# An antibody interface on a Bacteroidales DNA-binding protein

The target is a DNA-binding protein from Bacteroidales, encoded in a cluster with a Type I restriction-modification system.

Target sequence: MNGNVWMSDFEIAELFGVTFAAVSSNIKSIFKTGVLKECSVSRYIRLENGNRADVYNLEMITALAFRLNSLPASTFREWLIKRAATATPPIILQVGRDSFLC

The binder is an antibody Fv, which starts as: VH: QVQLVQSGAEVKKPGASVKVSCKASGYTFDLPFMNWVRQATGQGLEWMGWMSPLSGKTGYAQKFQGRVTMTRNTSISTAYMELSSLRSEDTAVYYCARGNIESLASLFTAMGVWGQGTTVTVSS VL: QSVLTQPPSVSAAPGQKVTISCSGSSSNSDIFGVYWYQQLPGTAPKLLIYSNSNRPSGIPDRFSGSKSGTSATLGITGLQTGDEADYYCGTRLAGGGYILVFGGGTKLTVL

This is the structural model for those sequences.
């Protein structure tokens, strides 16, 4: 399994250098379009203090990078595209395998 | 095993320029930004700017706008900082510092790996 | 014109606890994490705490960080003579530019 990254909306906001509101708004918009299914890209976890938080996987983080207008987001997009275009070995993306079963 | 190795100490006269190199090894020189930070003797840390090895894009602190140029050569994984129109107050140790890849959230803000520093002395 | 304010010095005896404060702009504290760096005499800075409270690999758990509102705190317990160093907080400024800033630094003396 290729790298399990799970991040809260607060952590995503830090990564992309945008407000919490911008992240939250775009997550809502992505779910509204149906492009990503919430059960496939999010989890609801219990923190050490007993509170709960939503966390999002790399697929959602990537989708947000293509919607946000920030320098970190554009840098992240450029990096993904360059890695995908690199000849050896090709990146094998696993699309849709488990995303339907939630 | 991740290392940032900087070029050696420099002595310059006022009005000259200096170009410090920072050779990266032990990781892929693309996504993490390279920052430059300086410290005059007995003073605090002063952030100068960042450079993306991937794109070559840069952003500079306002104090250095117009005097600093940050570049890279990706084929040898090396970052450069050039400071022009040197003054005695530019005498400092200059560090390169890479973004923290231990956490994706802090990738562009925390400086997780530092070079050994390059002393630049500006004297008449 | 530092937007992050630190005390210039603190001191404590070996084995005791010390805290170092970092006070800053409210807009930065609402969005972006506070980072801490340790600089031992004659060496480059080292990342000690990232995103307010997280420790990089190799940093012992006697170093801790927290943030409340516009103020951040570095805590050091079980103080050792080897902890004598300068400590800097840092953050990203709010706004369209990608600008990082440091606090003025705090010299820790271990008596």
């Amino acid at each position: 399994m290729n790298g399990n990254v799970w991040m809260s909306d607060f952590e995503i906001a830090e990564l992309f250098g945008v407000t919490f509101a911008a992240v939250s708004s775009n997550i809502k918009s992505i779910f509204k379009t149906g492009v990503l299914k919430e059960c496939s890209v999010s989890r609801y976890i219990r923190l050490e203090n007993g509170n709960r938080a939503d966390v999002y996987n790399l697929e959602m983080i990537t989708a947000l990078a293509f919607r946000l207008n920030s320098l970190p987001a554009s840098t992240f997009r450029e990096w993904l595209i360059k890695r995908a275009a690199t000849a050896t070995p090709p990146i094998i993306l696993q699309v849709g395998r488990d995303s339907f079963l939630c | 095993q991740v290392q940032l190795v900087q070029s050696g100490a420099e002595v310059k006269k006022p009005g000259a320029s200096v170009k410090v190199s920072c050779k990266a090894s032990g990781y892929t020189f693309d996504l993490p930004f390279m920052n430059w930070v300086r410290q005059a003797t007995g003073q605090g840390l002063e952030w100068m700017g960042w450079m993306s090895p991937l794109s070559g894009k840069t952003g500079y602190a306002q104090k250095f706008q117009g005097r600093v140029t940050m570049t890279r050569n990706t084929s040898i994984s090396t970052a450069y900082m050039e400071l022009s129109s040197l003054r005695s107050e530019d005498t400092a140790v200059y560090y390169c510092a890479r973004g923290n890849i231990e956490s994706l959230a802090s990738l562009f803000t925390a400086m997780g790996v530092w070079g050994q520093g390059t002393t630049v002395t500006v004297s008449s | 014109q530092s937007v992050l304010t630190q005390p210039p010095s603190v001191s404590a005896a070996p084995g005791q606890k010390v805290t170092i404060s970092c006070s800053g702009s409210s807009s930065n504290s609402d969005i972006f994490g506070v980072y801490w760096y340790q600089q031992l005499p004659g060496t480059a800075p080292k990342l000690l705490i990232y995103s307010n409270s997280n420790r990089p690999s190799g940093i012992p758990d006697r170093f801790s960080g927290s943030k409340s509102g516009t103020s951040a705190t570095l805590g050091i317990t079980g103080l050792q003579t080897g902890d004598e160093a300068d400590y800097y907080c840092g953050t990203r400024l709010a706004g369209g530019g990608y600008i990082l800033v440091f606090g003025g630094g705090t010299k820790l003396t271990v008596l």

The site is mostly helical. One stretch of the target contributes M7, E11, E14, L15 and G17, and another contributes L71, P72, T75, F76, E78, W79 and K82.

Binder residues are marked VH or VL, and unmarked residues belong to the target. Numbering runs sequentially along each chain and follows no antibody scheme. All structures and binding outcomes here come from computation, and none has been measured. Each step edits the baseline, meaning the best design so far.

## VH CDR1 and CDR3 facing W79 and E14

Step 1 is VH L31->D + VH A105->Y. The leucine rests against T75 and W79, while the alanine touches E11 and shares a backbone hydrogen bond with L15. The pair is predicted to be tolerated, with no clear gain, so the baseline stays.

VH D31 has no steady contact, whereas VH Y105 lies against M7, E11 and E14 and hydrogen-bonds to E14. The pose shifts, bringing VH L104 and VH L107 onto W79, which may make up for the missing leucine.

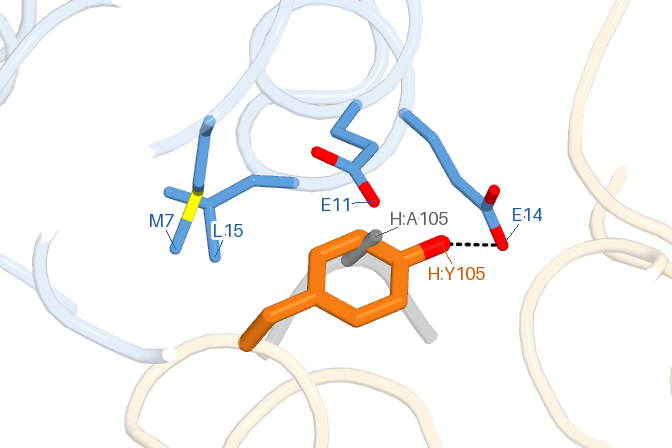
VH A105->Y near M7, E11, E14 and L15, with the old side chain gray, the new one orange and target residues blue. Only one of the repeated predictions is pictured each time, with dashes for its possible hydrogen bonds; the description keeps to bonds found in a majority of the models.

Step 2 makes VH L31->F + VH S106->K, replacing the leucine on T75 and W79 and a serine that grazes E14. This design is predicted to bind more weakly.

VH F31 adds contact with F76 and VH K106 forms a salt bridge with E14, but the backbone bond between VH A105 and L15 disappears. Fitting the larger side chains may disturb how the loop sits.

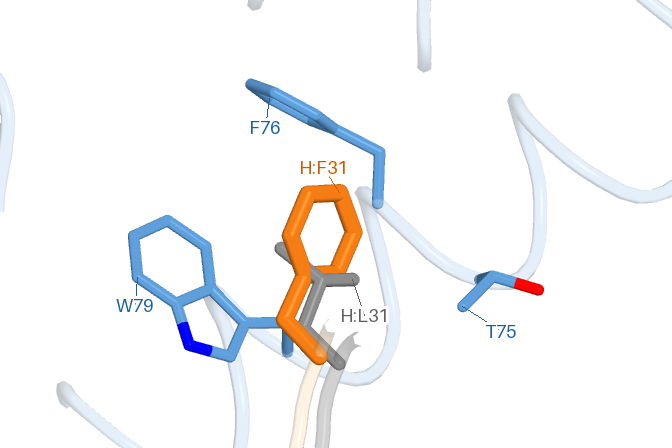
VH L31->F with T75, F76 and W79.

## Around the glutamates E14 and E78

Step 3 combines VH I101->L + VL G33->S. The isoleucine has no steady target contact, and the glycine only brushes E14. The combination is predicted to be advantageous and becomes the baseline.

VL S33 sits against E14 and hydrogen-bonds to it, joining VL Y35 and VL S51. A small hydroxyl suits a carboxylate, which readily accepts hydrogen bonds. That is a plausible source of the gain, although VH L101, still without a steady contact, could help indirectly.

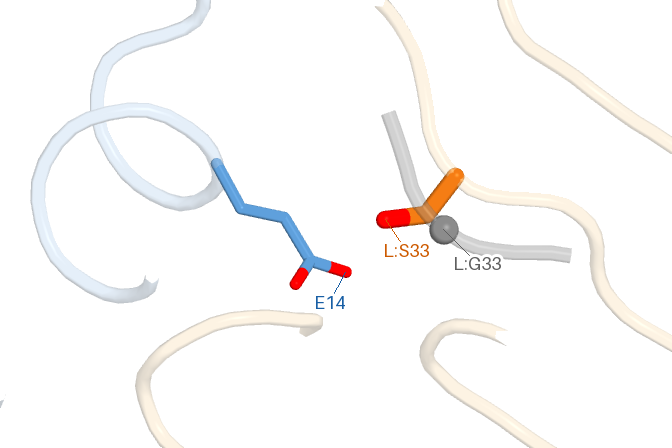
VL G33->S beside E14.

In step 4, VH S55->N + VH T109->G, the old residues lightly touch E78 and E14, respectively. The result is predicted to bind more tightly, and both edits are carried forward.

VH N55 lies against E78 and hydrogen-bonds to it, while VH K57 loses its salt bridge to that glutamate. VH G109 makes no steady contact. The amide probably reaches E78 more easily than serine does, but glycine may also relax the loop, and this step cannot separate the effects.

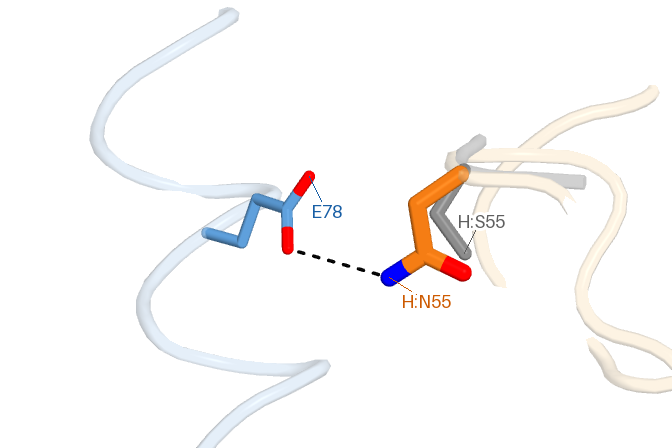
VH S55->N beside E78.

## The helical face from L71 to K82

Step 5 tries VH L31->N + VH L107->I. In the current baseline these leucines contact W79 and L15, respectively. The pair is predicted to be strongly damaging.

VH N31 keeps contact with W79 and hydrogen-bonds to it, but VH D30 loses its own bond to that ring, and VH I107 scarcely reaches L15. A polar group at a hydrophobic patch and branching closer to the backbone could both impair the fit.

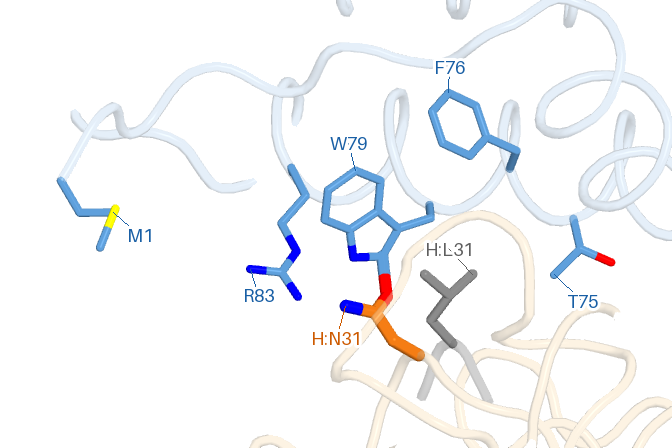
VH L31->N with M1, T75, F76, W79 and R83.

Step 6 is VH L31->F + VH F33->H, where the leucine touches W79 and the phenylalanine touches T75. It is computed to be unfavorable.

VH F31 spreads across T75, F76 and W79, yet VH H33 only skims T75. The VH D30 hydrogen bond to W79 and the VH L107 contact with L15 are lost. The added aromatic contact apparently fails to repay these losses.

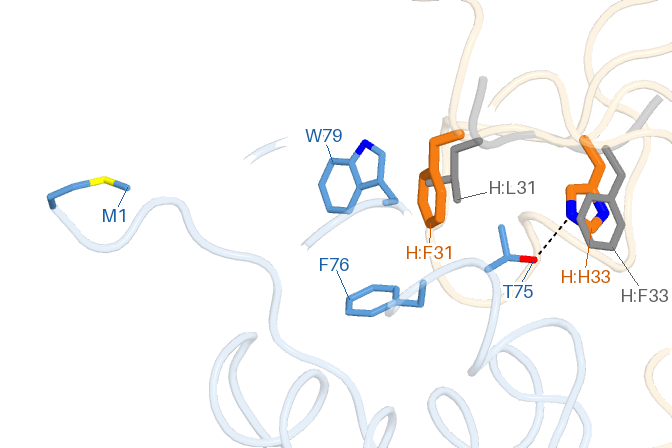
VH L31->F + VH F33->H with M1, T75, F76 and W79.

Step 7 makes a single edit, VH L54->Y, at a leucine nestled against E78, W79 and K82. The tyrosine version is predicted to bind worse.

VH Y54 retains those neighbours and adds a hydrogen bond to the E78 backbone, while VH N55 stops packing against E78. The cost belongs to this edit alone, perhaps because the ring crowds the adjacent asparagine. An extra hydrogen bond need not be a net gain.

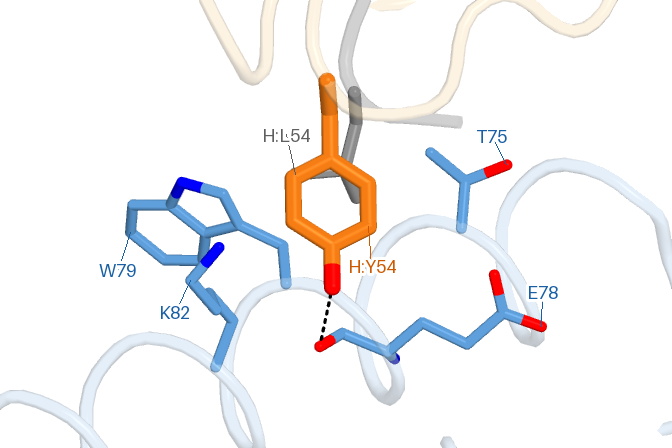
VH L54->Y with T75, E78, W79 and K82.

Step 8 pairs VH L31->I + VL Y98->F. The leucine contacts W79, and the tyrosine just reaches L71. The effect is computed to be about neutral, and the baseline is kept.

VH I31 touches F76 as well as W79, and VL F98 settles against L71 and P72. Both edits roughly preserve size and offer nonpolar surface, which probably explains why so little changes.

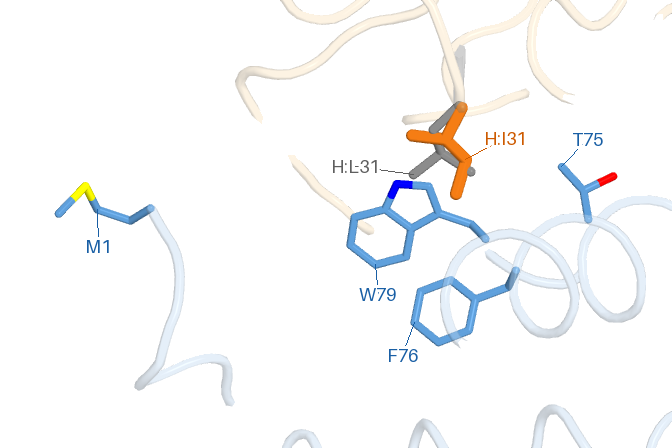
VH L31->I with M1, T75, F76 and W79.

Step 9, VH L31->F + VH S106->N, replaces the leucine on W79 and the serine at the edge of E14. This variant is predicted to bind much more weakly.

VH F31 contacts M1, T75, F76 and W79, and VH N106 remains marginal at E14. VH L107 comes away from L15. That loss may contribute, but the contacts do not explain the size of the drop.

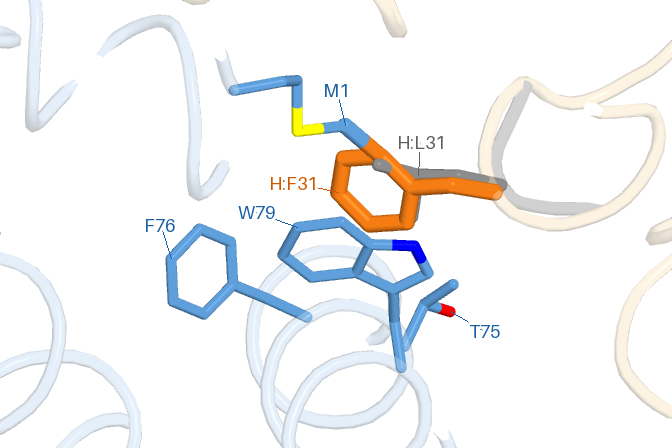
VH L31->F alongside M1, T75, F76 and W79.

Step 10 introduces VH L31->Y + VH L54->N. Both leucines lean on W79, and VH L54 also meets E78 and K82. The pair is computed to be highly unfavorable.

VH Y31 still touches W79, but VH N54 gives up its packing for a hydrogen bond to K82. VH N55 and VH L107 also lose packing against E78 and L15, respectively. Reduced nonpolar cover on the helix is a likely cost, though neither edit is isolated.

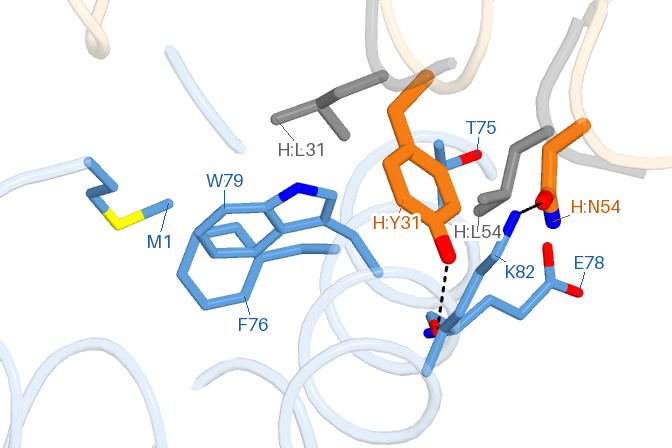
VH L31->Y + VH L54->N with target residues including E78, W79 and K82.

## The rim at E14 and G17

Step 11 changes only the serine that brushes E14, through VH S106->Y. The edit is predicted to be damaging.

VH Y106 presses against E14, while VL S51 loses its hydrogen bond there, VL S33 loses its packing, and VH L107 leaves L15. The ring seems to win its contact at the expense of the small polar groups already arranged around the glutamate.

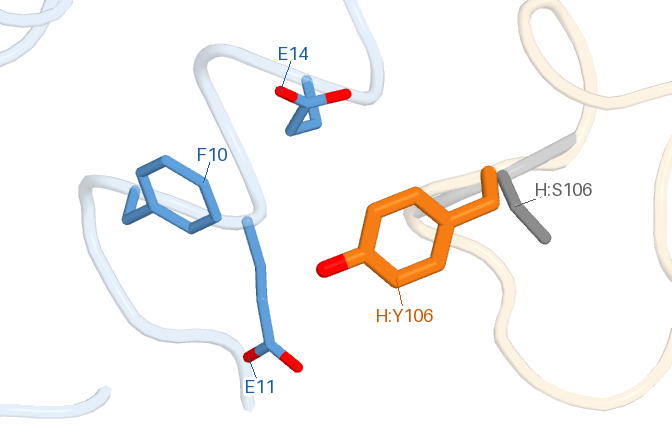
VH S106->Y with F10, E11 and E14.

Step 12 is VL Y35->E + VL R92->Y. The tyrosine hydrogen-bonds to E14, and the arginine lies against G17. The design is predicted to bind far worse.

VL Y92 contacts E14 and G17, but VL E35 has no steady target partner. Swapping a hydrogen-bond donor for a negative charge near E14 probably trades attraction for repulsion, although VL Y92 may share the blame.

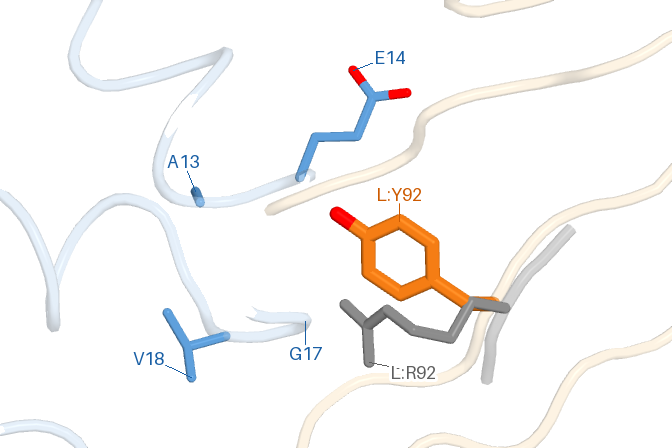
VL R92->Y with A13, E14, G17 and V18.

Step 13, VL G95->S, alters a CDR3 glycine in glancing contact with G17. It is computed to be favorable and enters the baseline.

VL S95 makes no steady target contact, so direct interactions do not explain the gain. Serine allows fewer backbone conformations than glycine and might steady the loop in a useful shape.

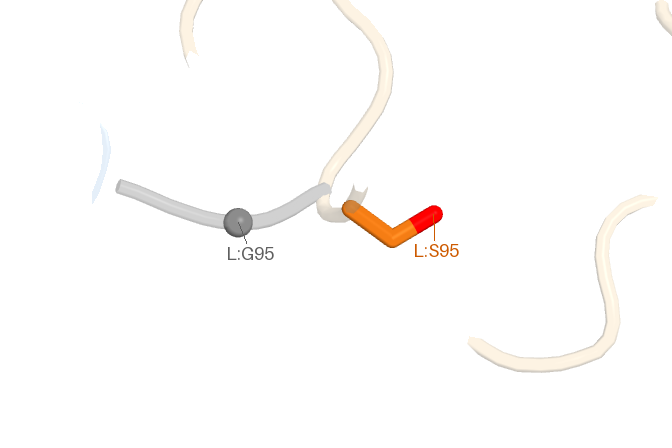
VL G95->S, with the old binder laid onto the new pose.

## The VH loops around P72 and T75

Step 14 brings VH F33->Y + VH S106->H. The phenylalanine rests on L71 and T75, and the serine grazes E14. Together the edits are predicted to be damaging.

VH Y33 hydrogen-bonds to T75 and the L71 backbone, but VH W50 loses contact with L71. VH H106 moves against E14, and again the VL S51 bond and VL S33 packing vanish. The echo of step 11 suggests crowding at E14, leaving the value of VH Y33 alone unknown.

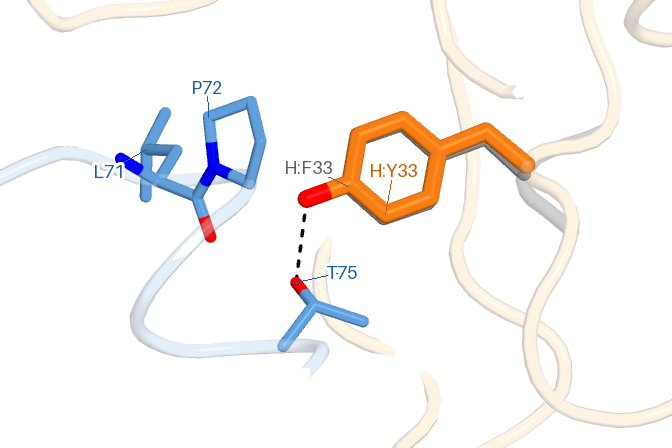
VH F33->Y with L71, P72 and T75.

Step 15 makes VH L31->F + VH S52->I, at the leucine on W79 and a serine that just meets T75. The outcome is computed to be strongly unfavorable.

VH F31 covers T75, F76 and W79, and VH I52 also contacts T75. Meanwhile VH L104 loses F76, VH F108 loses T75 and VL R92 loses P72. The new bulk may compete for surface that the CDR3 loops already occupy.

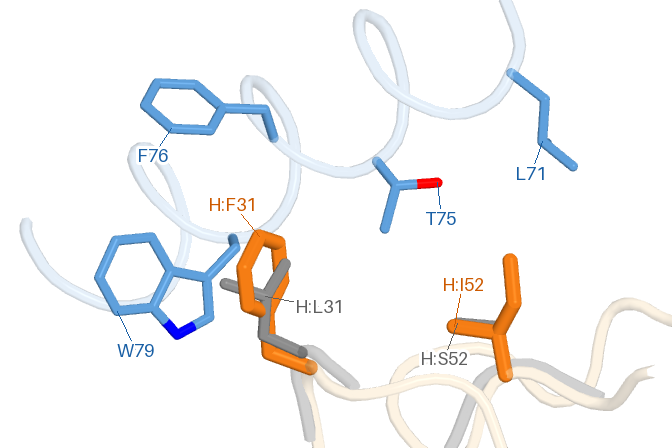
VH L31->F + VH S52->I with L71, T75, F76 and W79.

Step 16, VH P32->S + VH N100->S, changes residues with no steady target contact. The variant is predicted to bind much more weakly.

Neither serine gains a contact, and the only visible loss is that of VH L104 on F76, which hardly accounts for the effect. Proline restricts the backbone and asparagine often stabilizes turns, so either may help shape its loop.

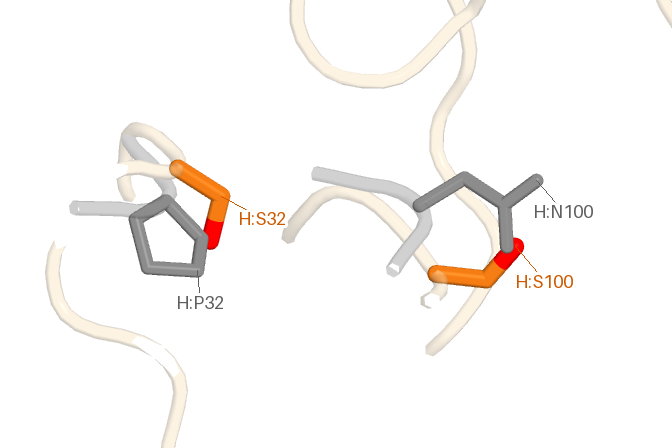
The edits VH P32->S + VH N100->S.

Step 17 is VH S106->Y + VH F108->I. The serine skims E14, while the phenylalanine spans L15, P72 and T75. The pair is predicted to be severely damaging.

VH I108 only brushes P72, VH Y106 has no steady contact, and the VH A105 backbone bond to L15 is lost. The tyrosine alone costs less on an earlier baseline, which suggests that the VH F108 ring matters as a bridge between the two stretches of the site.

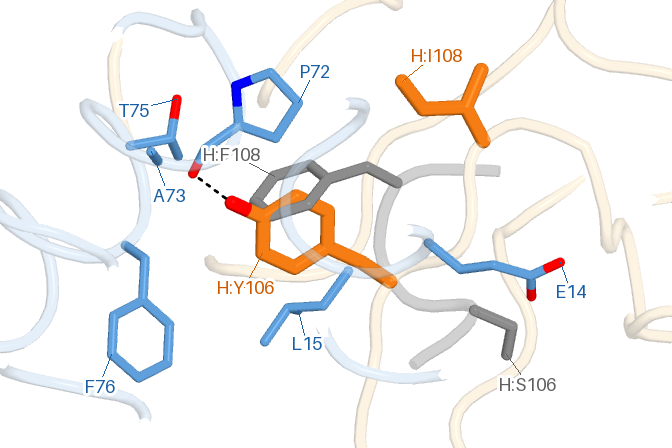
VH S106->Y + VH F108->I with target residues including E14, L15, P72 and T75.

## The whole interface

The best design is the baseline from step 13, carrying VH S55->N + VH I101->L + VH T109->G + VL G33->S + VL G95->S. It is predicted to bind far better than the start, and its interface is modelled with confidence.

Final sequence: VH: QVQLVQSGAEVKKPGASVKVSCKASGYTFDLPFMNWVRQATGQGLEWMGWMSPLNGKTGYAQKFQGRVTMTRNTSISTAYMELSSLRSEDTAVYYCARGNLESLASLFGAMGVWGQGTTVTVSS VL: QSVLTQPPSVSAAPGQKVTISCSGSSSNSDIFSVYWYQQLPGTAPKLLIYSNSNRPSGIPDRFSGSKSGTSATLGITGLQTGDEADYYCGTRLASGGYILVFGGGTKLTVL

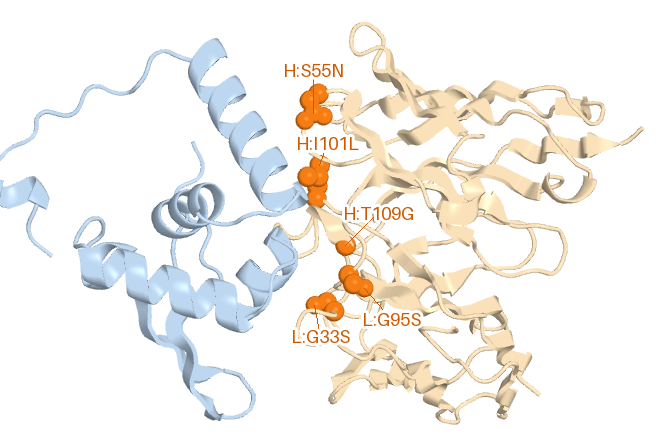
The final complex, with the target pale blue, the binder pale orange and side chains that differ from the start as orange spheres.

The predictions favor a hydrophobic centre. The aromatic VH F108 spans L15, P72 and T75, supported by VH L104 and VH L107 on L15 and by the backbone bond from VH A105. The rings of VH F33, VH W50 and VL Y98 cover L71. Beside W79, medium aliphatic side chains suit VH 31 and VH 54. Every design with an aromatic at VH 31 fares worse, though each also carries another edit.

At the glutamates, the predictions favor neutral hydrogen-bond donors: VL S33, VL Y35 and VL S51 for E14, and VH N55 for E78. Away from steady contact, they favor serine at VL 95 and keeping VH P32 with VH N100.

They argue against enlarging VH S106, placing a negative charge near E14, or adding bulk that gains a contact by displacing a neighbour's.